A phenylalanine on a short helix of this bacterial response regulator was the landmark of the site, surrounded by binder side chains in the starting model.

The target sequence: MAHLLIADDDADLLDTLSEALIFYGHTVTRAKNGFEALDIFRTRQPALAIIDVEMPGMTGLELTRTLKQENPDFPVILITGFSHLYRPEEIFQLDIEAFLRKPLNLKELAEIVEQVLARRR

The starting design, a 71-residue minibinder: MSSFRDLIPDIILEFQREVRRALRRAGDSPLPRRMRRLYRQALRALRDDEYFRFFRYMKALYRAYRRYLRQ

Here is the predicted structure of the unmutated complex.
């Protein structure tokens, strides 16, 4: 069990991801944008974040850079619906745990989350 | 099997192909040899449907490739 942060501006996807991860035994705090996510990171100290890259305002890449500056070891999983918009260096320089394409397989996402958490225990 | 490939964003696969092309022309010094090992290990992870290993090898490959390009 761990406290997870999920950041995505798609409310239906936030609900779907949250319900799945709660089913697998986690607690979840949802953020609808990067500013909310950053506030939650600073005040709630989640164990891991799942972050959508394509958020208006502060993108998932910008959010991740900020989180990693504050805690370089903080584990991040990025998800994207539009991978063609990015260059490999933008992804690989962020030292993230995973970079996943939408639509997500919820069981596989939960397995990836557990593997990331297990490595840090 | 199809689910693992469905999780990989296209830009990662495009990068993999770019490195493959560069390695066809690369010599036999230590850095290209390391890149070839990492590339083969990433292909094995992909074949074995092991996303986490695949992504870790791709990160290491990216770092080696950046050094190779600077030479």
């Amino acid at each position: 069990m761990a406290h997870l942060l999920i950041a995505d501006d798609d409310a239906d996807l936030l609900d779907t991801l949250s319900e799945a991860l709660i089913f697998y035994g986690h607690t979840v705090t949802r953020a609808k944008n990067g500013f909310e996510a950053l506030d939650i990171f600073r005040t709630r100290q989640p164990a891991l974040a799942i972050i959508d890259v394509e958020m208006p305002g502060m993108t998932g890449l910008e959010l991740t850079r900020t989180l990693k500056q504050e805690n370089p070891d903080f584990p991040v999983i990025l998800i994207t619906g539009f991978s063609h918009l990015y260059r490999p260096e933008e992804i690989f320089q962020l030292d993230i745990e995973a970079f996943l394409r939408k639509p997500l397989n919820l069981k596989e996402l939960a397995e990836i989350v557990e593997q990331v958490l297990a490595r840090r225990r | 099997m199809s689910s693992f490939r469905d999780l990989i964003p296209d830009i990662i696969l495009e990068f993999q192909r770019e490195v493959r092309r560069a390695l066809r022309r690369a010599g036999d010094s230590p850095l290209p040899r390391r890149m070839r090992r990492l590339y083969r290990q990433a292909l094995r992870a992909l074949r074995d449907d092991e996303y986490f290993r695949f992504f870790r090898y791709m990160k290491a490959l990216y770092r080696a490739y950046r050094r190779y390009l600077r030479q």

That phenylalanine was the target's F92, against which the binder placed I12 and F15 from its first helix and F55, M58, K59 and Y62 from its third. The binder's N-terminal loop ran alongside the target's R101. All structures and binding effects described here, however plausible, were computed rather than measured. Each step was applied to the baseline, the best design up to that point.

## Step 1: I8->L

I8->L, in the binder's N-terminal loop, was predicted to weaken binding. Both side chains only grazed the target's R101. Nearby, the binder's I11 traded the target's S83 for R87, but the contacts offered no clear explanation.

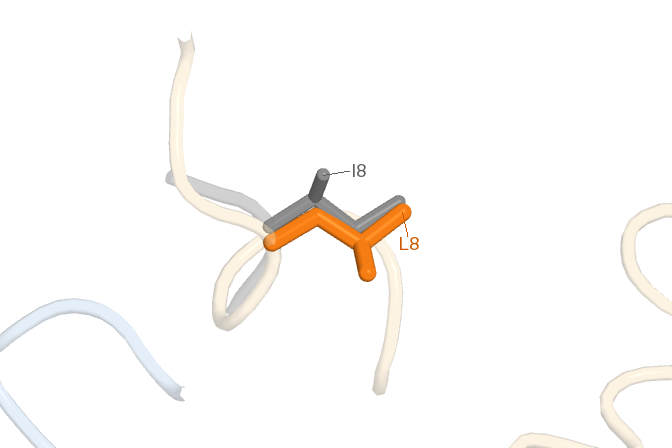
I8->L, with no target residue near enough to draw; close-ups show old side chains in gray, new ones in orange and target residues in blue. Only one of the repeated predictions is pictured each time, with dashes for its possible hydrogen bonds; the text counts only contacts that most of the models share.

## Step 2: F52->Y

With F52->Y in the third helix, predicted binding rose. Phenylalanine had rested on the target's I112 and V116. Tyrosine left I112, kept V116, reached Q115 and R119, and hydrogen bonded to E97. A ring tipped with a hydroxyl probably suited this border between hydrophobic and charged surface. Y52 entered the baseline.

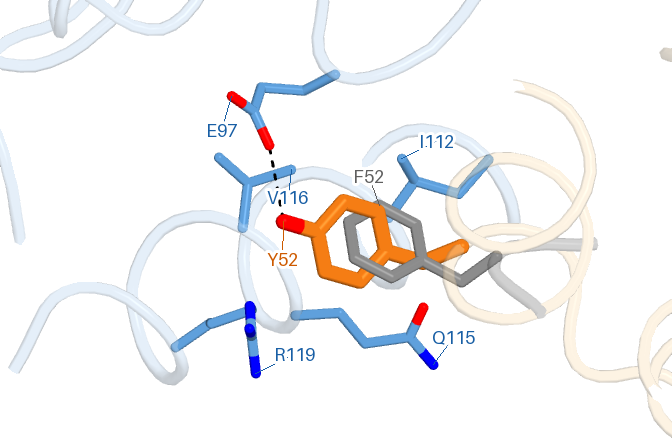
F52->Y beside the target's E97, I112, Q115, V116 and R119.

## Step 3: P9->G

The computed effect of P9->G on affinity was detrimental. This loop proline had packed against the target's S83, F99, L100 and R101, whereas glycine made only glancing contact. Lost packing and a looser backbone may both have mattered in this version of the loop.

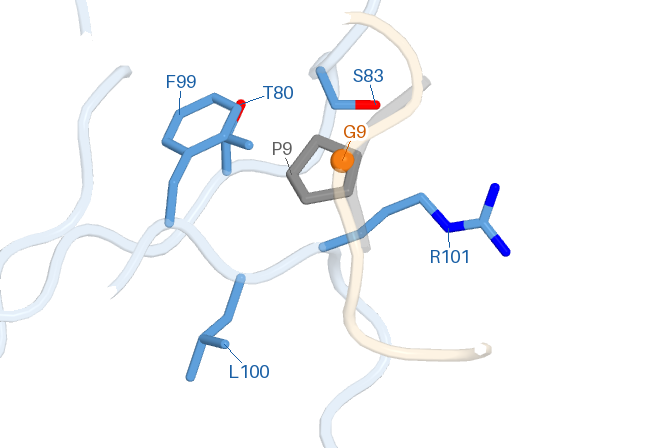
P9->G near the target's S83, F99, L100 and R101.

## Step 4: S2->H and P9->M

There was reason to expect that S2->H with P9->M made binding much weaker. In the binder's loop, histidine lost the serine's hydrogen bond to the target's E108. Methionine kept F99 and R101 and reached T80, but left S83 and L100. The binder's I12 also came off F92. Neither substitution could be blamed separately.

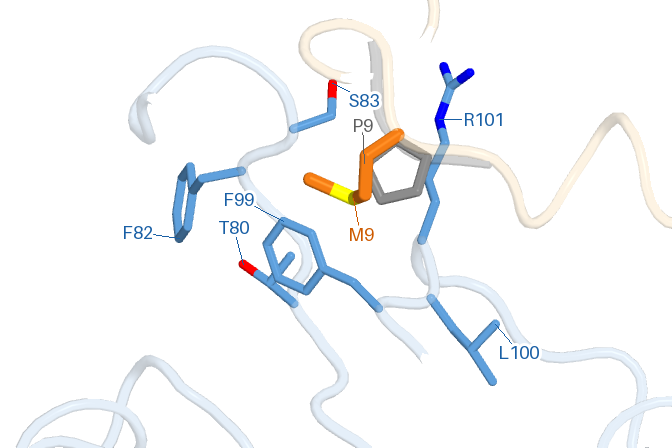
P9->M among the target's T80, S83, F99, L100 and R101.

## Step 5: I8->L

Compared with the baseline, which now carried Y52, I8->L showed a predicted loss of affinity. Position 8 again scarcely met the target's R101, while the binder's Y52 lost its hydrogen bond and packing with E97. Any effect was probably indirect, perhaps through the loop's preference for a beta-branched residue.

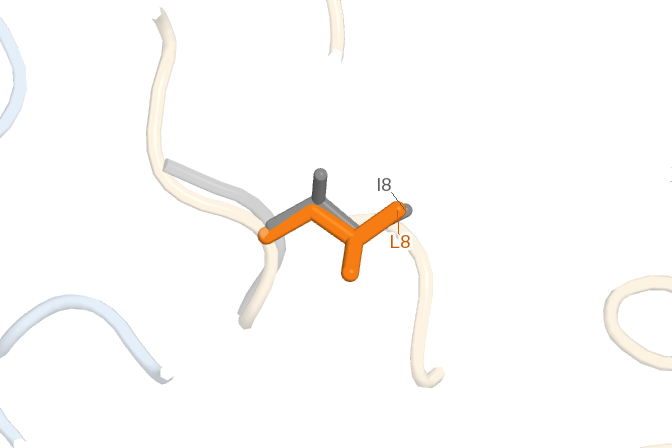
I8->L, with no target residue within drawing range.

## Step 6: D6->E and I11->P

The variant with D6->E and I11->P was predicted to bind more tightly than the baseline. Position 6 stayed at the fringe of the target's R101. Near the start of the first helix, isoleucine had packed on the target's H84 and F99 and formed a backbone hydrogen bond with S83. Proline gave up that bond and H84, but nestled among S83, Y86, R87, P88 and F99.

Proline is well tolerated in a helix's first turn, and its broader fit may have outweighed the loss of the salt bridge from the binder's D10 to R101. Both substitutions were carried forward, their contributions unresolved.

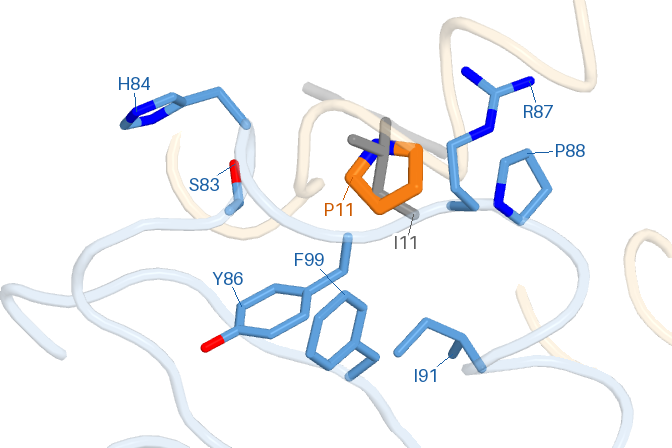
I11->P against the target's S83, H84, Y86, R87, P88 and F99.

## Step 7: P11->T, F15->Q and R56->W

Together, P11->T, F15->Q and R56->W greatly weakened predicted binding. The variant could not be placed reliably, so its contacts were unknown. It had lost the proline that fitted against the target's Y86 and P88, the ring covering P88 and F92, and an arginine beside R119. Removing that like-charge pairing evidently did not rescue the combination.

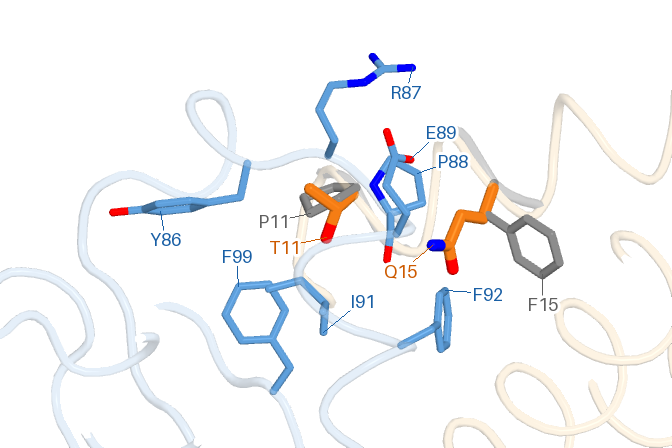
P11->T and F15->Q, laid onto the earlier design's pose, near the target's Y86, P88, F92 and F99.

## Step 8: Y51->A

With Y51->A in place, predicted binding fell sharply. This third-helix tyrosine had covered the target's A98, L100 and I112 and hydrogen bonded to the backbone of F99. Alanine retained only I112, and the binder's F55 shifted from F92 and I96 toward L100. Y51 therefore appeared to be an anchor, filling a hydrophobic patch while satisfying the edge of a strand.

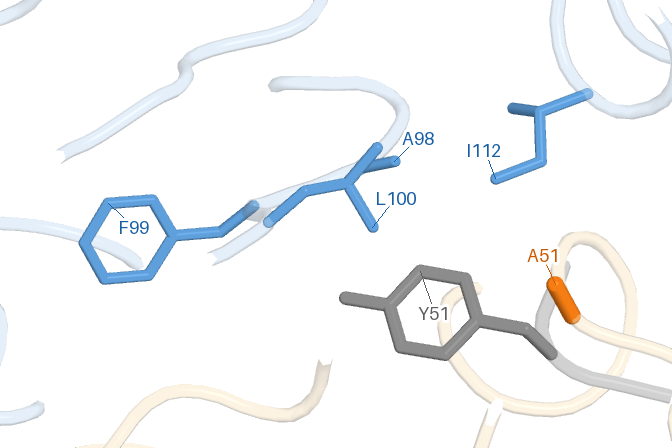
Y51->A facing the target's A98, F99, L100 and I112.

## Step 9: L7->M

No real effect on affinity was predicted for L7->M. Methionine preserved the loop's backbone hydrogen bond with the target's R101 and its packing on L100 and E108, and added L104 and N105. The extra reach may have been offset by the cost of ordering a more flexible side chain. The baseline kept leucine.

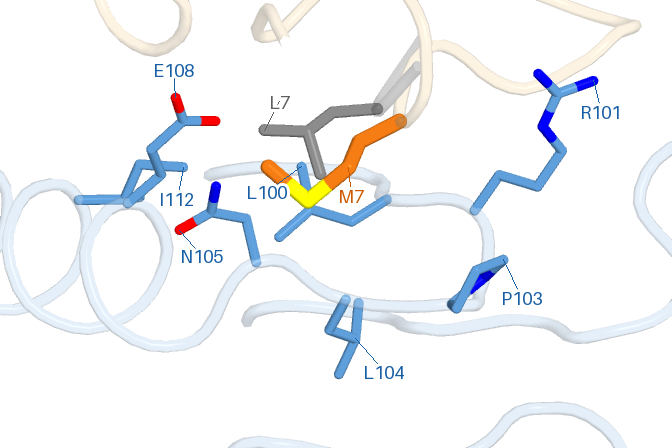
L7->M beside the target's L100, R101, L104, N105 and E108.

## Step 10: F15->N, Y51->F and F55->M

F15->N, Y51->F and F55->M were expected to make binding far weaker. Asparagine still touched the target's P88 and F92, but offered a polar amide to nonpolar rings. Phenylalanine at 51 kept the tyrosine's packing but lacked the hydroxyl to bond with the F99 backbone. Methionine at 55 held only A98, where the ring had also spanned F92, I96, E97 and F99. Any or all of these could have contributed.

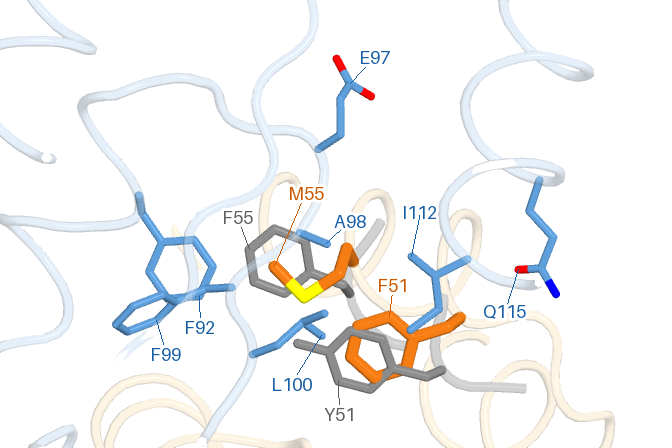
Y51->F and F55->M over the target's F92, E97, A98, F99 and L100.

## Step 11: E6->Y, I8->D and Y52->N

Against the baseline, the binder carrying E6->Y, I8->D and Y52->N showed a large predicted loss of affinity. No trustworthy complex emerged. The two loop positions had only brushed the target's R101, whereas Y52 had stretched from E97 to V116 and R119. Asparagine was probably too short for that role, though the loop substitutions could also have hurt.

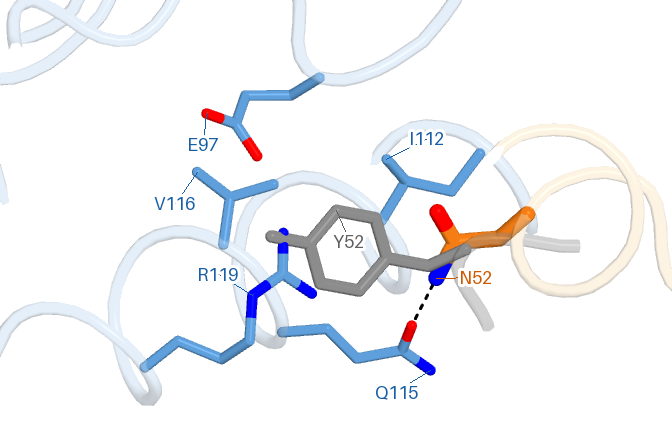
Y52->N near the target's E97, Q115, V116 and R119.

## Step 12: E14->R

The E14->R variant was modelled as binding less tightly. On the first helix, glutamate had lain loosely near the target's R87 and P88. Arginine gained a hydrogen bond to the backbone of Y86, but the binder's P11 lost its packing on R87. Placing a positive charge near R87 may have cost more than the new bond returned.

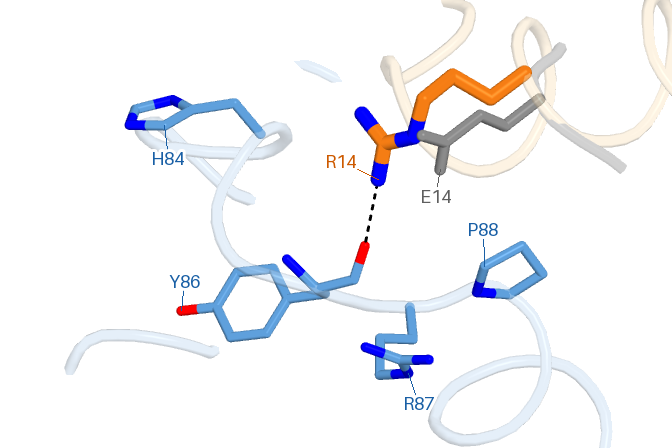
E14->R near the target's H84, Y86, R87 and P88.

## Step 13: I12->V and Y62->T

I12->V with Y62->T severely weakened predicted binding, and no dependable binding arrangement was found. The binder's I12 had packed on the target's F92 and F99, and Y62 on E89 and F92. Shrinking both plausibly left F92 poorly enclosed, although neither was tested alone.

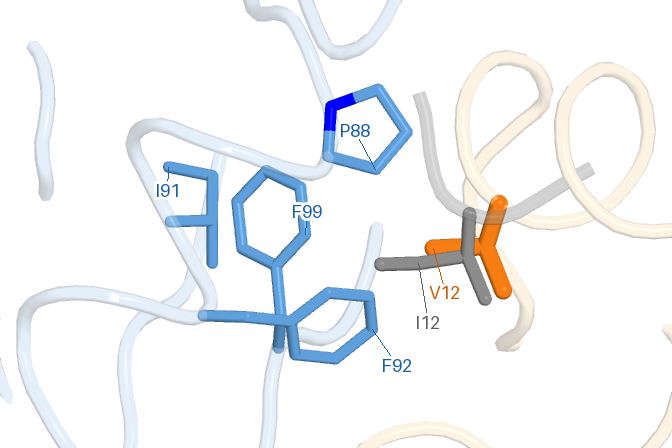
I12->V near the target's P88, I91, F92 and F99.

## Step 14: S2->P, L7->M and P9->G

With S2->P, L7->M and P9->G in the loop, predicted binding rose. Serine had by now been only skimming the target's N105 and E108, while proline packed on P103, L104 and N105 and made a backbone hydrogen bond to N105. Methionine kept the R101 backbone bond and exchanged L100 for L104 and N105. Glycine surrendered the packing on F99 and L100.

On earlier baselines, L7->M alone had been neutral and P9->G unfavorable. That pointed to P2, or to cooperation in which glycine let the loop settle, without proving either. All three joined the baseline.

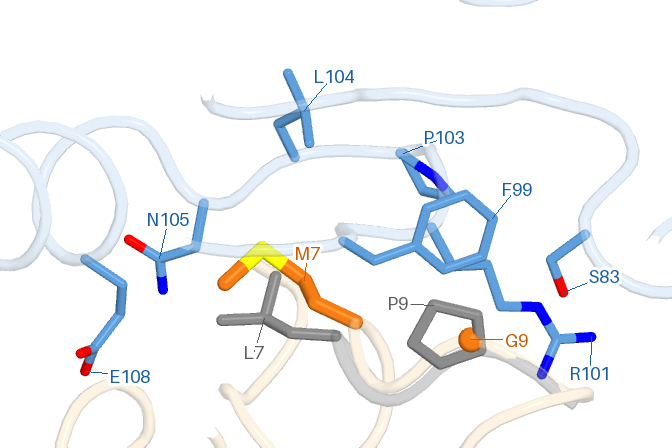
L7->M and P9->G along the target's F99, R101, L104, N105 and E108.

## Step 15: F4->V

The predicted effect of F4->V on affinity was beneficial. Phenylalanine had hardly touched the target's E108, whereas valine packed against it. A compact side chain perhaps let the loop lie closer, compensating for the binder's Y62 losing contact with E89. V4 was retained.

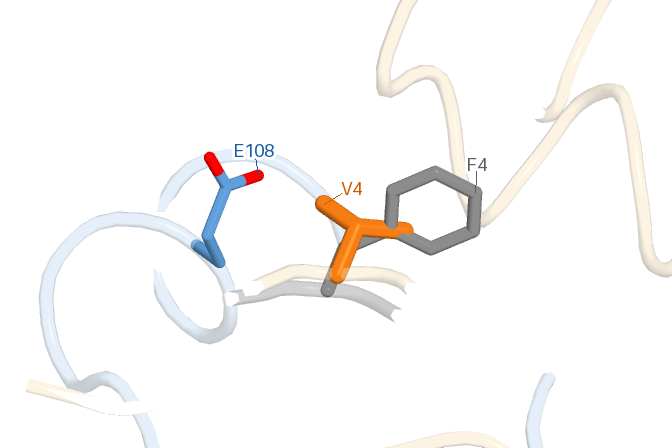
F4->V beside the target's E108.

## Step 16: E6->D and P11->M

There was reason to expect weaker binding from E6->D with P11->M. Restoring aspartate brought a backbone hydrogen bond to the target's R101. Methionine kept most of the proline's partners but left S83, and the neighboring binder residue D10 lost hydrogen bonds to S83 and the H84 backbone. This was consistent with proline holding the start of the helix in position, though it was not an isolated test.

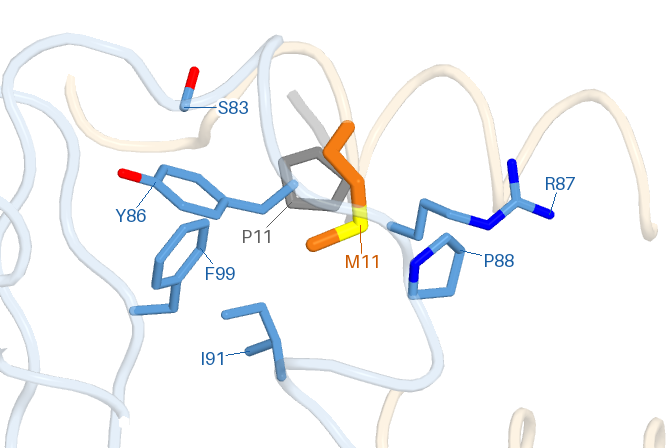
P11->M among the target's S83, Y86, R87, P88, I91 and F99.

## Step 17: I12->M, F15->Y and Y62->F

Relative to the baseline, I12->M, F15->Y and Y62->F brought a large drop in predicted affinity. Methionine stayed on the target's F92 but traded F99 for I91. Tyrosine at 15 kept P88 and F92, and phenylalanine at 62 added E89 and Q93 to F92. The contacts did little to explain so large a drop, though losing F99 or burying a hydroxyl might have contributed.

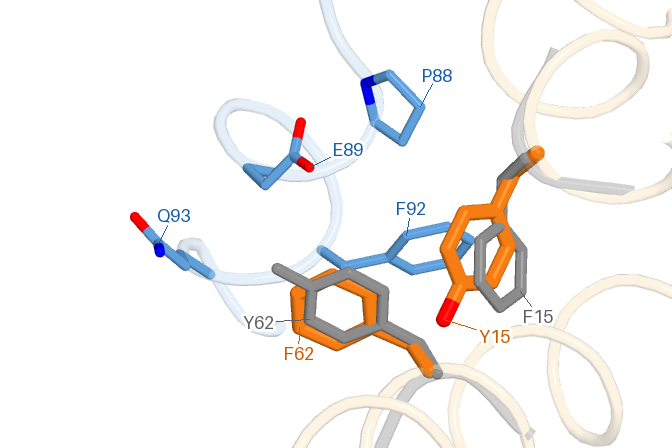
Y62->F and F15->Y around the target's P88, E89, F92 and Q93.

## Step 18: E14->D and Y62->H

The variant with E14->D and Y62->H was predicted to bind about as tightly as the baseline. The shorter aspartate kept the negative charge but drew back from the target's P88. Histidine stayed on F92 and added packing and a hydrogen bond with E89. The effects may have cancelled, or both may have been small, and neither substitution was adopted.

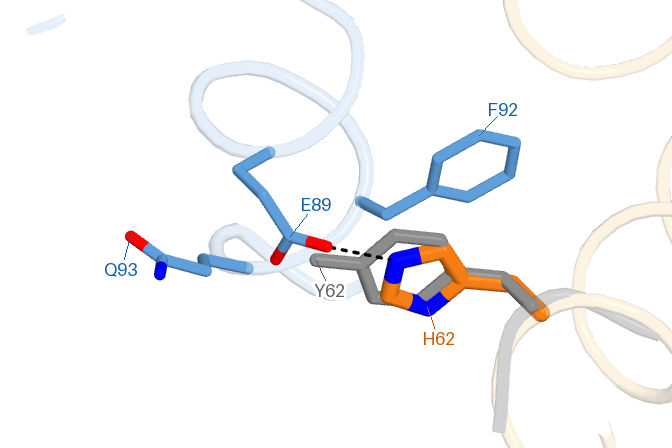
Y62->H beside the target's E89, F92 and Q93.

## What the predictions favored

The best design was the one from step 15, carrying S2->P, F4->V, D6->E, L7->M, P9->G, I11->P and F52->Y. It was predicted to bind far better than the start, with a confidently modelled interface.

Its sequence: MPSVREMIGDPILEFQREVRRALRRAGDSPLPRRMRRLYRQALRALRDDEYYRFFRYMKALYRAYRRYLRQ

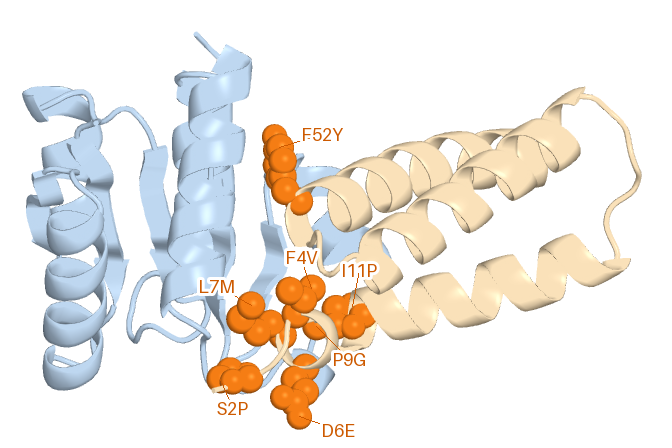
The final complex, with the target in pale blue, the binder in pale orange and side chains that differ from the start as orange spheres.

The predictions favored a hydrophobic enclosure for the target's F92, built from the binder's I12, F15, F55, M58, the stem of K59 and a ring at 62, where histidine appeared tolerable. Beside it they favored two tyrosines: Y51, covering the target's A98, L100 and I112 while bonding to the F99 backbone, and Y52, linking V116 to the polar rim at E97.

At the start of the first helix, the favored arrangement placed the binder's P11 against the target's Y86 to P88, with D10 bonding to S83 and H84. In the loop, it combined P2 on the target's P103 to N105, a compact V4 on E108 and a backbone bond from position 7 to R101. Glycine at 9 was favored only in combination with P2 and M7.

The predictions argued against alanine at binder position 51, leucine at 8 and arginine at 14. Shrinking or replacing several residues of the F92 enclosure also fared badly, as did combinations that put polar amides at 15 or 52, although those variants could not identify a single culprit.